Researcher: The target is the flagellar secretion chaperone FliS from Actinomycetota: MSSYAAPRAARDAYRDNAVLTASPAGLVVMLYDGIGRFLRQAAAAMEDGDRATASARMQRAEAIISELQVTLDHERGGEISGRLAEIYGFWRRHLDAARVEQDPTKLRHVISQAAELRGAFAAISG

The starting design is a 79-residue minibinder: MLKKFSFSSLFDLNSKEFDEFFRELVKFLADSDLNKAEKSKQVAKYFRIKDLKDIALYFINKDFFFDDDFDEELEEELQ

Here is the predicted structure of the unmutated complex.
Amino acid sequence: MSSYAAPRAARDAYRDNAVLTASPAGLVVMLYDGIGRFLRQAAAAMEDGDRATASARMQRAEAIISELQVTLDHERGGEISGRLAEIYGFWRRHLDAARVEQDPTKLRHVISQAAELRGAFAAISG
Amino acid sequence: MLKKFSFSSLFDLNSKEFDEFFRELVKFLADSDLNKAEKSKQVAKYFRIKDLKDIALYFINKDFFFDDDFDEELEEELQ
């Protein structure tokens, strides 16, 4: 099979297929992994004094959190969806404080909680 | 009455109370008795899955979750 440099379109098709074939839990895990990745990048930027990069990375994570919150199904999910909504609200307030204070420890707190929820959504028997 | 879980209510919780709230949720969600299909059904109750797919596609394409790292790794492998 001949190979050539992978164009952006081939990478986009690979990523689209991963999303389109993911289970419901897999979709949530992907979004949580995105939150963690961007907040780690933001924390590193804060430690380097790069406020512009830190802000841009935090904005990406905050956008994912906001979309997760608006996609909750409160009718079918009931109390669990309500609890998730409260967690997402707490994360946004915590990130707002981290931005004002330039405090990477608050980012790591959210990263840790996102990783715990990520693990819970990935958990299956077996 | 909407008192216990309002935004204002959680803001007033001390860190110990919030940790208990959070751990209880994580423990419930991490129920290891569910197989893959049962887990997918459980998660589908909490989220509108059609919207989650649209959101994931949007962020993968707009936020380039992998672009900076992926492009650099690919170029190194092709060198």
């Amino acid at each position: 099979m001949s190979s050539y440099a992978a164009p952006r379109a081939a990478r986009d098709a690979y990523r689209d297929n991963a999303v389109l074939t993911a289970s419901p839990a897999g979709l949530v895990v992907m979004l949580y992994d995105g939150i963690g990745r961007f907040l780690r990048q933001a924390a590193a930027a804060m430690e380097d004094g790069d406020r512009a990069t830190a802000s841009a990375r935090m904005q990406r994570a905050e956008a994912i959190i906001s979309e997760l919150q608006v996609t909750l199904d409160h009718e079918r999910g009931g109390e669990i969806s309500g609890r998730l909504a409260e967690i997402y609200g707490f994360w946004r307030r915590h990130l707002d404080a981290a931005r004002v204070e330039q405090d990477p420890t608050k980012l790591r707190h959210v990263i840790s909680q996102a990783a715990e929820l990520r693990g819970a959504f990935a958990a299956i028997s077996g | 009455m909407l008192k216990k879980f309002s935004f204002s209510s959680l803001f007033d919780l001390n860190s110990k109370e919030f940790d208990e709230f959070f751990r209880e949720l994580v423990k419930f969600l991490a129920d290891s008795d569910l197989n893959k299909a049962e887990k997918s059904k459980q998660v589908a109750k909490y989220f509108r899955i059609k919207d989650l797919k649209d959101i994931a596609l949007y962020f993968i394409n707009k936020d380039f979750f992998f672009d900076d790292d992926f492009d650099e790794e690919l170029e190194e492998e092709l060198q």

Where does it sit?

Modeller: Its first helix lies along the target's Leu84, Ile87 and Leu117. Its second passes target Pro24 and Phe121, and its third follows target Val19, Leu27 and Ile64. All structures and binding outcomes here are computed, and none is measured.

Researcher: The first candidate edits the binder's lysine 45 to glutamate, aspartate 69 to alanine and phenylalanine 70 to isoleucine. Is it predicted to bind more tightly than the starting baseline?

Modeller: No, less tightly. Binder Glu45 keeps lysine's contacts with target Arg76 and Gly77, while binder positions 69 and 70 end up with no steady partner. Elsewhere, hydrogen bonds to target Ala120 and Ser125 disappear, which may explain the drop, though no single edit can be blamed.

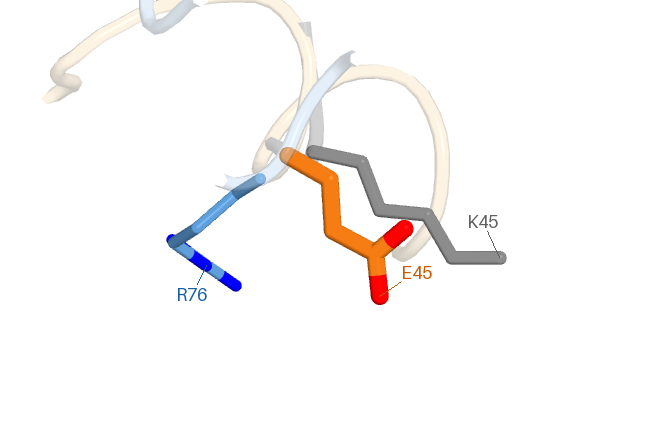
Lysine 45 to glutamate near target Arg76, with the old side chain gray, the new one orange and target residues blue. Dashes in these pictures mark polar contacts in a single prediction; the text follows the consensus of the predictions, so the two can differ.

Researcher: Any predicted penalty from serine 40 to asparagine with leucine 57 to glutamate?

Modeller: None, and no bonus either. Binder Asn40 stays against target Pro24, and its amide adds hydrogen bonds to Ser23 and the Ala25 backbone. Binder Glu57 keeps target Val19 but leaves Asp16, a like charge. The effects may cancel or both be small. The baseline stays.

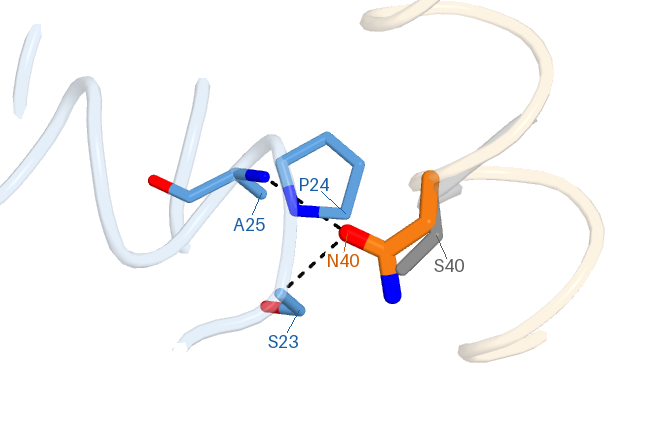
Serine 40 to asparagine, with target Ser23, Pro24 and Ala25.

Researcher: Take phenylalanine 22 to isoleucine, lysine 53 to arginine and alanine 56 to isoleucine. Is predicted binding worse?

Modeller: No, it is better, and this becomes the baseline. Where lysine only touched target Leu27, binder Arg53 also hydrogen-bonds to the backbone of Val19, Leu20 and Ala22, a natural role for its guanidinium group. Binder Ile56 extends alanine's contact with target Val19 to the nonpolar Leu27 and Leu31. Binder Ile22 retains target Ile87, Gln113 and Leu117 but loses Glu116. The binder also repositions, so credit is hard to divide.

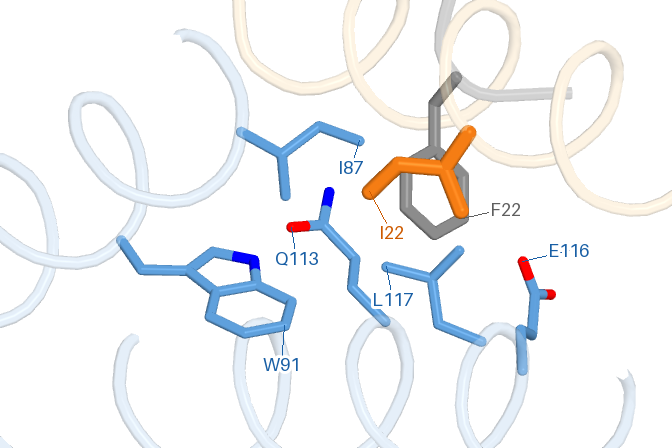
Phenylalanine 22 to isoleucine, with target Ile87, Trp91, Gln113, Glu116 and Leu117.

Researcher: Which way does predicted affinity move with phenylalanine 64 to isoleucine and phenylalanine 65 to leucine?

Modeller: Downward, so neither is kept. Binder Phe64 nestles among target Phe38, Arg60, Ala63 and Ile64, whereas isoleucine only grazes Phe38 and Arg60. Binder Leu65 trades target Tyr14 and a hydrogen bond to Arg37 for Leu31. Smaller side chains probably fill this surface less well than flat rings.

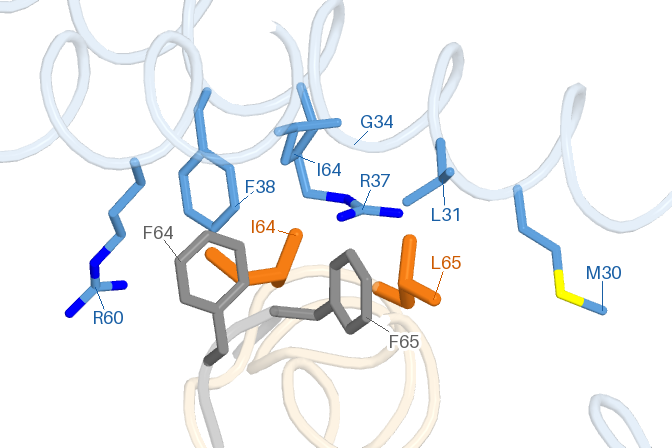
Phenylalanine 64 to isoleucine and phenylalanine 65 to leucine, with target residues including Leu31, Arg37, Phe38 and Arg60.

Researcher: Is predicted binding gained or reduced with phenylalanine 21 to tyrosine, isoleucine 60 to leucine and phenylalanine 64 to valine?

Modeller: Reduced, and the baseline holds. Binder Tyr21 stays against target Arg83 and Ile87 and hydrogen-bonds to Glu86. Binder Leu60 moves from target Tyr14 and Val19 to Arg15. Binder Val64 keeps none of the ring's contacts, again making that position a suspect.

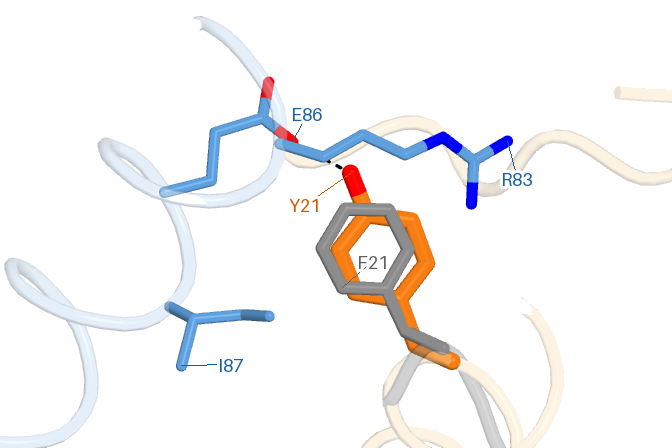
Phenylalanine 21 to tyrosine, with target Arg83, Glu86 and Ile87.

Researcher: Your verdict on serine 40 to asparagine with phenylalanine 70 to glutamate: tighter, looser or the same?

Modeller: Tighter in the prediction, and both edits carry forward. Serine barely reaches the target here, while binder Asn40 rests on target Pro24 and hydrogen-bonds to the backbone of Ala25 and Ile124. Binder Glu70 gives up the ring's contacts with target Gln41 and Arg57 without finding a steady partner, although an acid may suit that basic neighbourhood. Asn40 brought no gain in its earlier pairing, so I can't credit it alone.

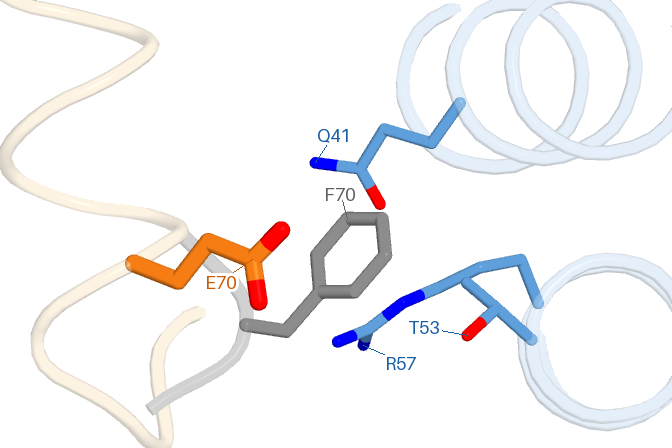
Phenylalanine 70 to glutamate, with target Gln41, Thr53 and Arg57.

Researcher: Do lysine 36 to leucine and isoleucine 55 to valine give tighter predicted binding than the baseline?

Modeller: No, just as tight, so they are left behind. Binder Leu36 keeps target Ile124 but loses Gly126, and binder Val55 still meets target Glu67. Neither contact seems to need the original side chain.

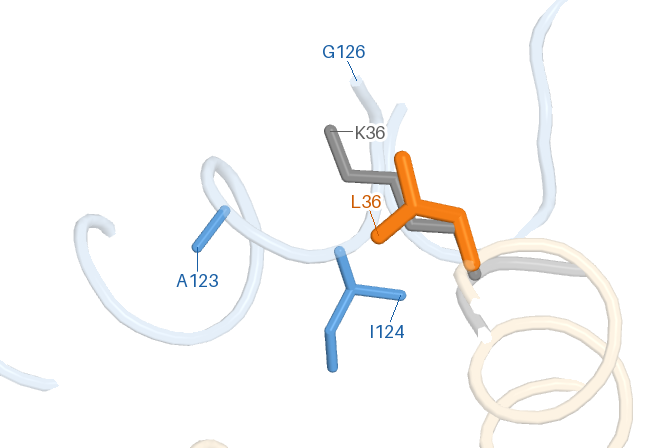
Lysine 36 to leucine, with target Ala123, Ile124 and Gly126.

Researcher: Is there a predicted penalty for phenylalanine 18 to isoleucine with tyrosine 46 to tryptophan?

Modeller: None; it's a bonus, and this is the new baseline. Binder Ile18 retains target Glu86, Ile87 and Phe90. Binder Trp46 preserves tyrosine's backbone hydrogen bonds with target Asp73 and Ser81, and its larger ring reaches beyond Ile80 to Leu84 and Phe121. Fuller burial in that hydrophobic patch is a plausible cause, though the two edits aren't separated.

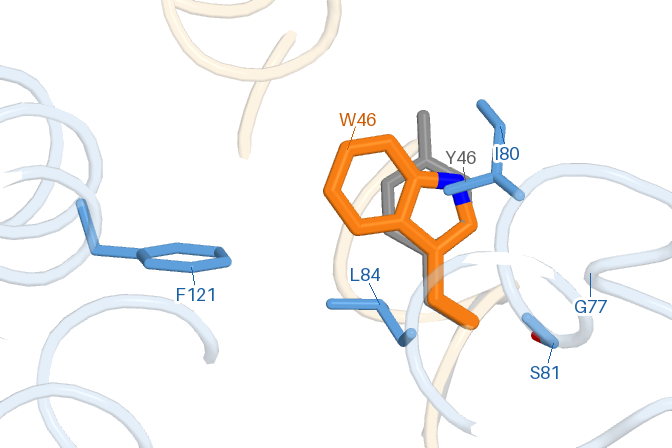
Tyrosine 46 to tryptophan, with target Gly77, Ile80, Ser81, Leu84 and Phe121.

Researcher: Are leucine 57 to glutamate, phenylalanine 64 to isoleucine and aspartate 71 to leucine worse for predicted binding?

Modeller: Yes, worse, and all are dropped. Binder Glu57 leaves target Asp16 and Val19 for Arg15, and binder Leu71 cannot form aspartate's salt bridge with target Arg11. At binder position 64, isoleucine again only brushes target Phe38 and Arg60. Losing that ring is common to three weaker candidates.

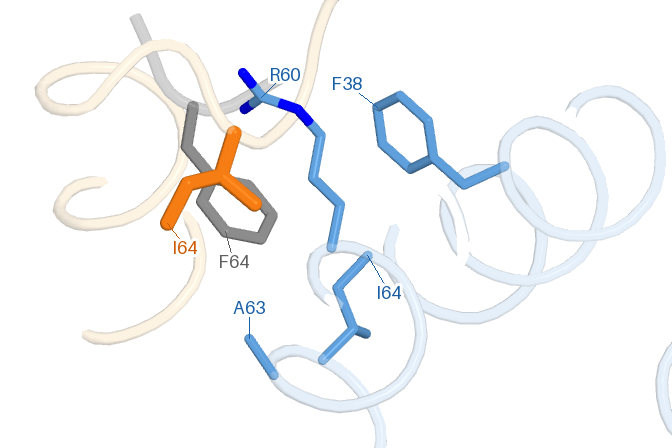
Phenylalanine 64 to isoleucine, with target Phe38, Arg60, Ala63 and Ile64.

Researcher: Where does expected affinity go with leucine 57 to glutamate and phenylalanine 59 to leucine?

Modeller: Nowhere; it stays put, as does the baseline. Binder Glu57 keeps target Val19 but not Asp16. Binder Leu59 loses the ring's hold on target Leu31, Ile64 and Glu67. The contacts don't explain why that costs nothing apparent.

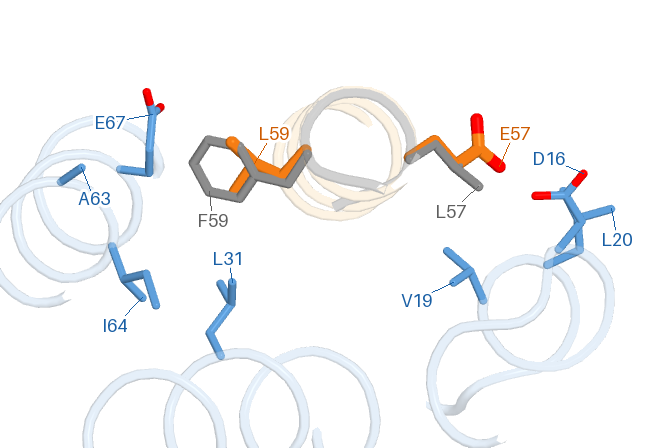
Leucine 57 to glutamate and phenylalanine 59 to leucine, with target residues including Asp16, Val19, Leu31, Ile64 and Glu67.

Researcher: With alanine 30 to leucine, asparagine 61 to aspartate and phenylalanine 65 to leucine, is modelled binding gained or reduced?

Modeller: Neither, so none is adopted. Previously unengaged, binder position 30 now reaches target Ala120, and 61 makes a backbone hydrogen bond with target Arg8. Binder Leu65 keeps the bond to target Arg37 and exchanges Tyr14 and Gly34 for Ile64. Its tolerance here suggests that position 64 mattered more when both binder rings were replaced.

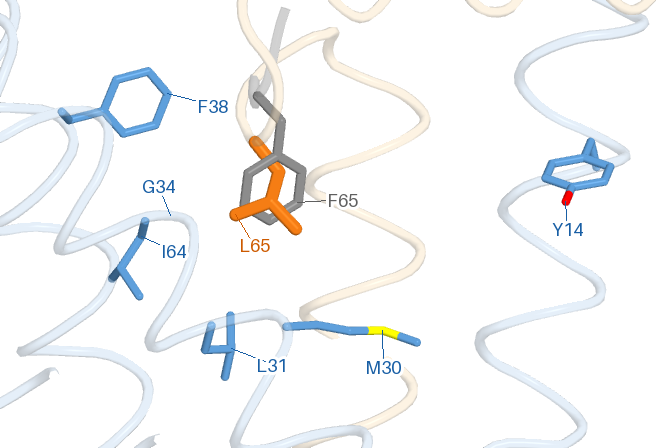
Phenylalanine 65 to leucine, with target residues including Tyr14, Gly34, Phe38 and Ile64.

Researcher: Tighter, looser or the same for asparagine 61 to aspartate with glutamine 79 to asparagine?

Modeller: The same by prediction, and the baseline stands. Neither binder position holds the target steadily before or after, so these small polar swaps probably have little to act on.

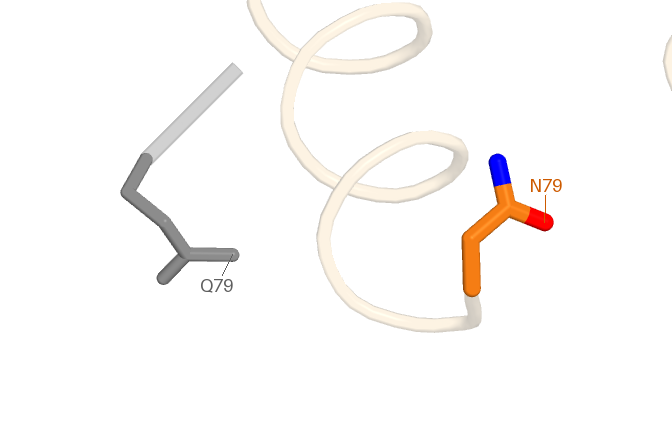
Glutamine 79 to asparagine, with the old binder overlaid on the new pose and no target residue close enough to draw.

Researcher: Would phenylalanine 21 to tyrosine with aspartate 71 to leucine be expected to bind more tightly?

Modeller: No, just as tightly, and neither is retained. Binder Tyr21 covers the same target Arg83, Glu86 and Ile87. Binder Leu71 forfeits the salt bridge to target Arg11, which appears dispensable. Both edits occurred in weaker candidates, so their tolerance here strengthens the case for binder Phe64.

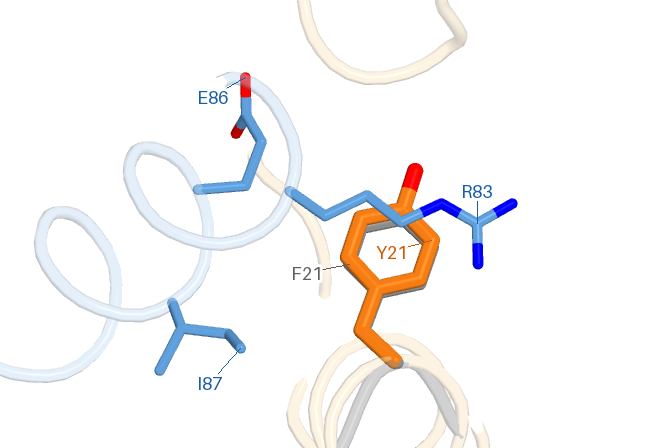
Phenylalanine 21 to tyrosine, beside target Arg83, Glu86 and Ile87.

Researcher: Any computed penalty from asparagine 14 to glutamate with phenylalanine 21 to leucine?

Modeller: None, nor any bonus, so the baseline is unchanged. Asparagine only skims target Phe90, while binder Glu14 leans on it and forms a salt bridge with Arg93. Binder Leu21 keeps the ring's partners on the target, Arg83, Glu86 and Ile87, suggesting that nonpolar bulk suffices there.

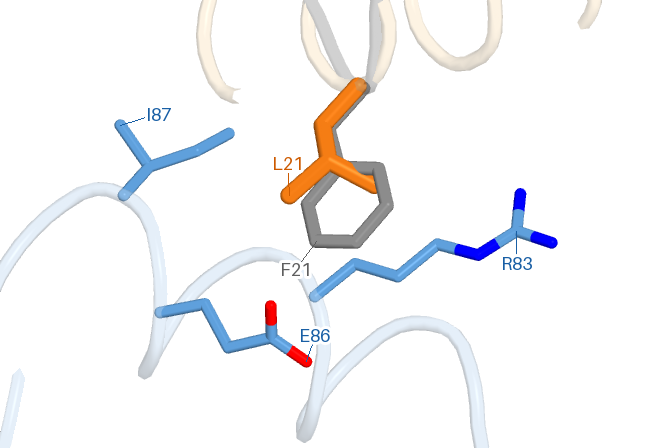
Phenylalanine 21 to leucine, with target Arg83, Glu86 and Ile87.

Researcher: Is predicted binding worse with leucine 2 to histidine and isoleucine 55 to leucine?

Modeller: No, it is equivalent, and the baseline remains. Binder position 2 has no lasting target contact either way. Binder Leu55 meets target Glu67 as isoleucine and valine do, so branching seems unimportant there.

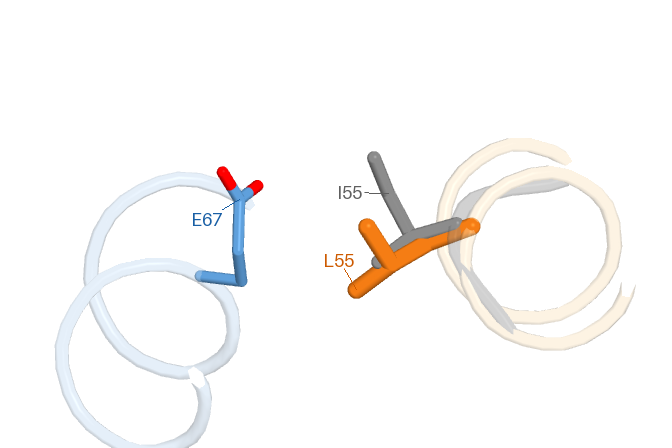
Isoleucine 55 to leucine, with target Glu67.

Researcher: How does predicted affinity move with aspartate 19 to glutamate and glutamine 79 to asparagine?

Modeller: It stays level, so neither carries forward. The longer acid at binder position 19 switches its hydrogen bond from target Gln113 to His109, apparently an even trade. The binder's terminal residue remains unengaged.

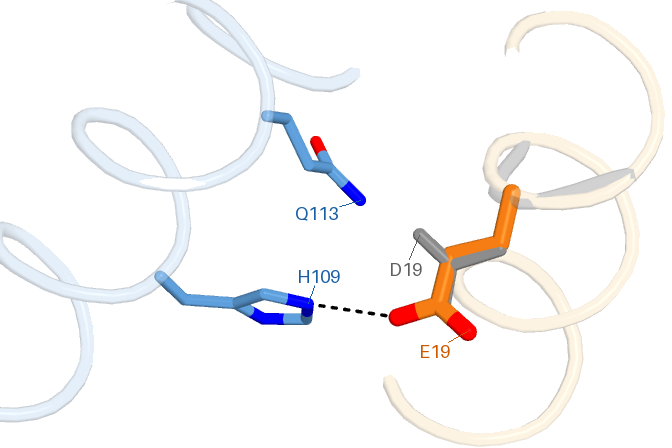
Aspartate 19 to glutamate, with target His109 and Gln113.

Researcher: Is expected binding gained or reduced with leucine 2 to phenylalanine and aspartate 19 to glutamate?

Modeller: Neither; it's unchanged, and both are set aside. Binder Phe2 finds no steady partner, just like leucine. Binder Glu19 now merely brushes target Gln113, so aspartate's hydrogen bond there seems to contribute little.

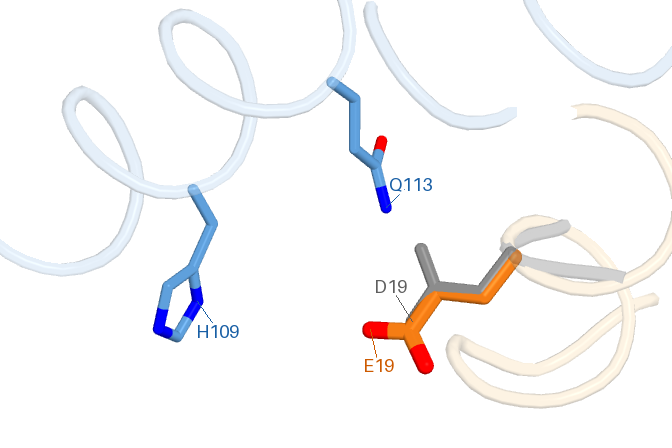
Aspartate 19 to glutamate, beside target His109 and Gln113.

Researcher: Which design comes out best overall?

Modeller: The one carrying Ile18, Ile22, Asn40, Trp46, Arg53, Ile56 and Glu70: MLKKFSFSSLFDLNSKEIDEFIRELVKFLADSDLNKAEKNKQVAKWFRIKDLRDIILYFINKDFFFDDDEDEELEEELQ

It is predicted to bind far better than the start, with a confidently modelled interface. In this complex, binder Glu70 does form salt bridges with target Arg37 and Arg57.

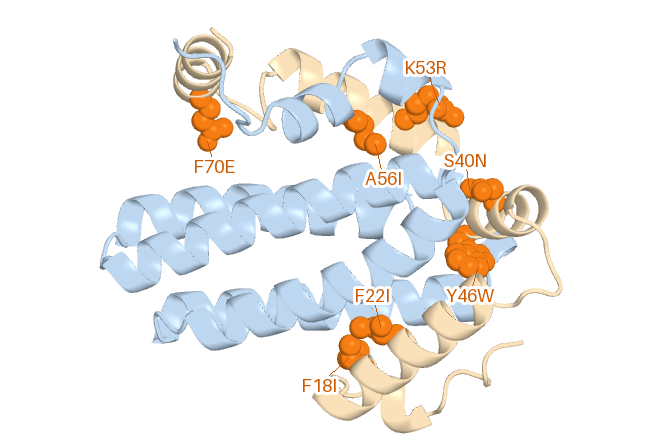
The final complex, with the target pale blue, the binder pale orange and side chains that differ from the start as orange spheres.

Researcher: What does this target want from a binder?

Modeller: The predictions favor well-filled hydrophobic patches and hydrogen bonds to the target's backbone, though the edits came in groups and individual roles are inferred. For packing, they favor binder Trp46 against target Ile80, Leu84 and Phe121, binder Ile56 against target Val19, Leu27 and Leu31, and binder Phe64 against target Phe38 and Arg60. Isoleucine suffices at binder positions 18 and 22, along target Ile87.

Among polar groups, they favor binder Arg53 and Asn40 bonding to the backbone on either side of target Pro24, and binder Glu70 near the target's arginines. Binder positions 21 and 55 accept several nonpolar shapes, while edits at 2, 19 and 79 offer no predicted gain. The clearest thing to avoid is shrinking binder Phe64 to isoleucine or valine, since every candidate that does so is predicted to bind less well.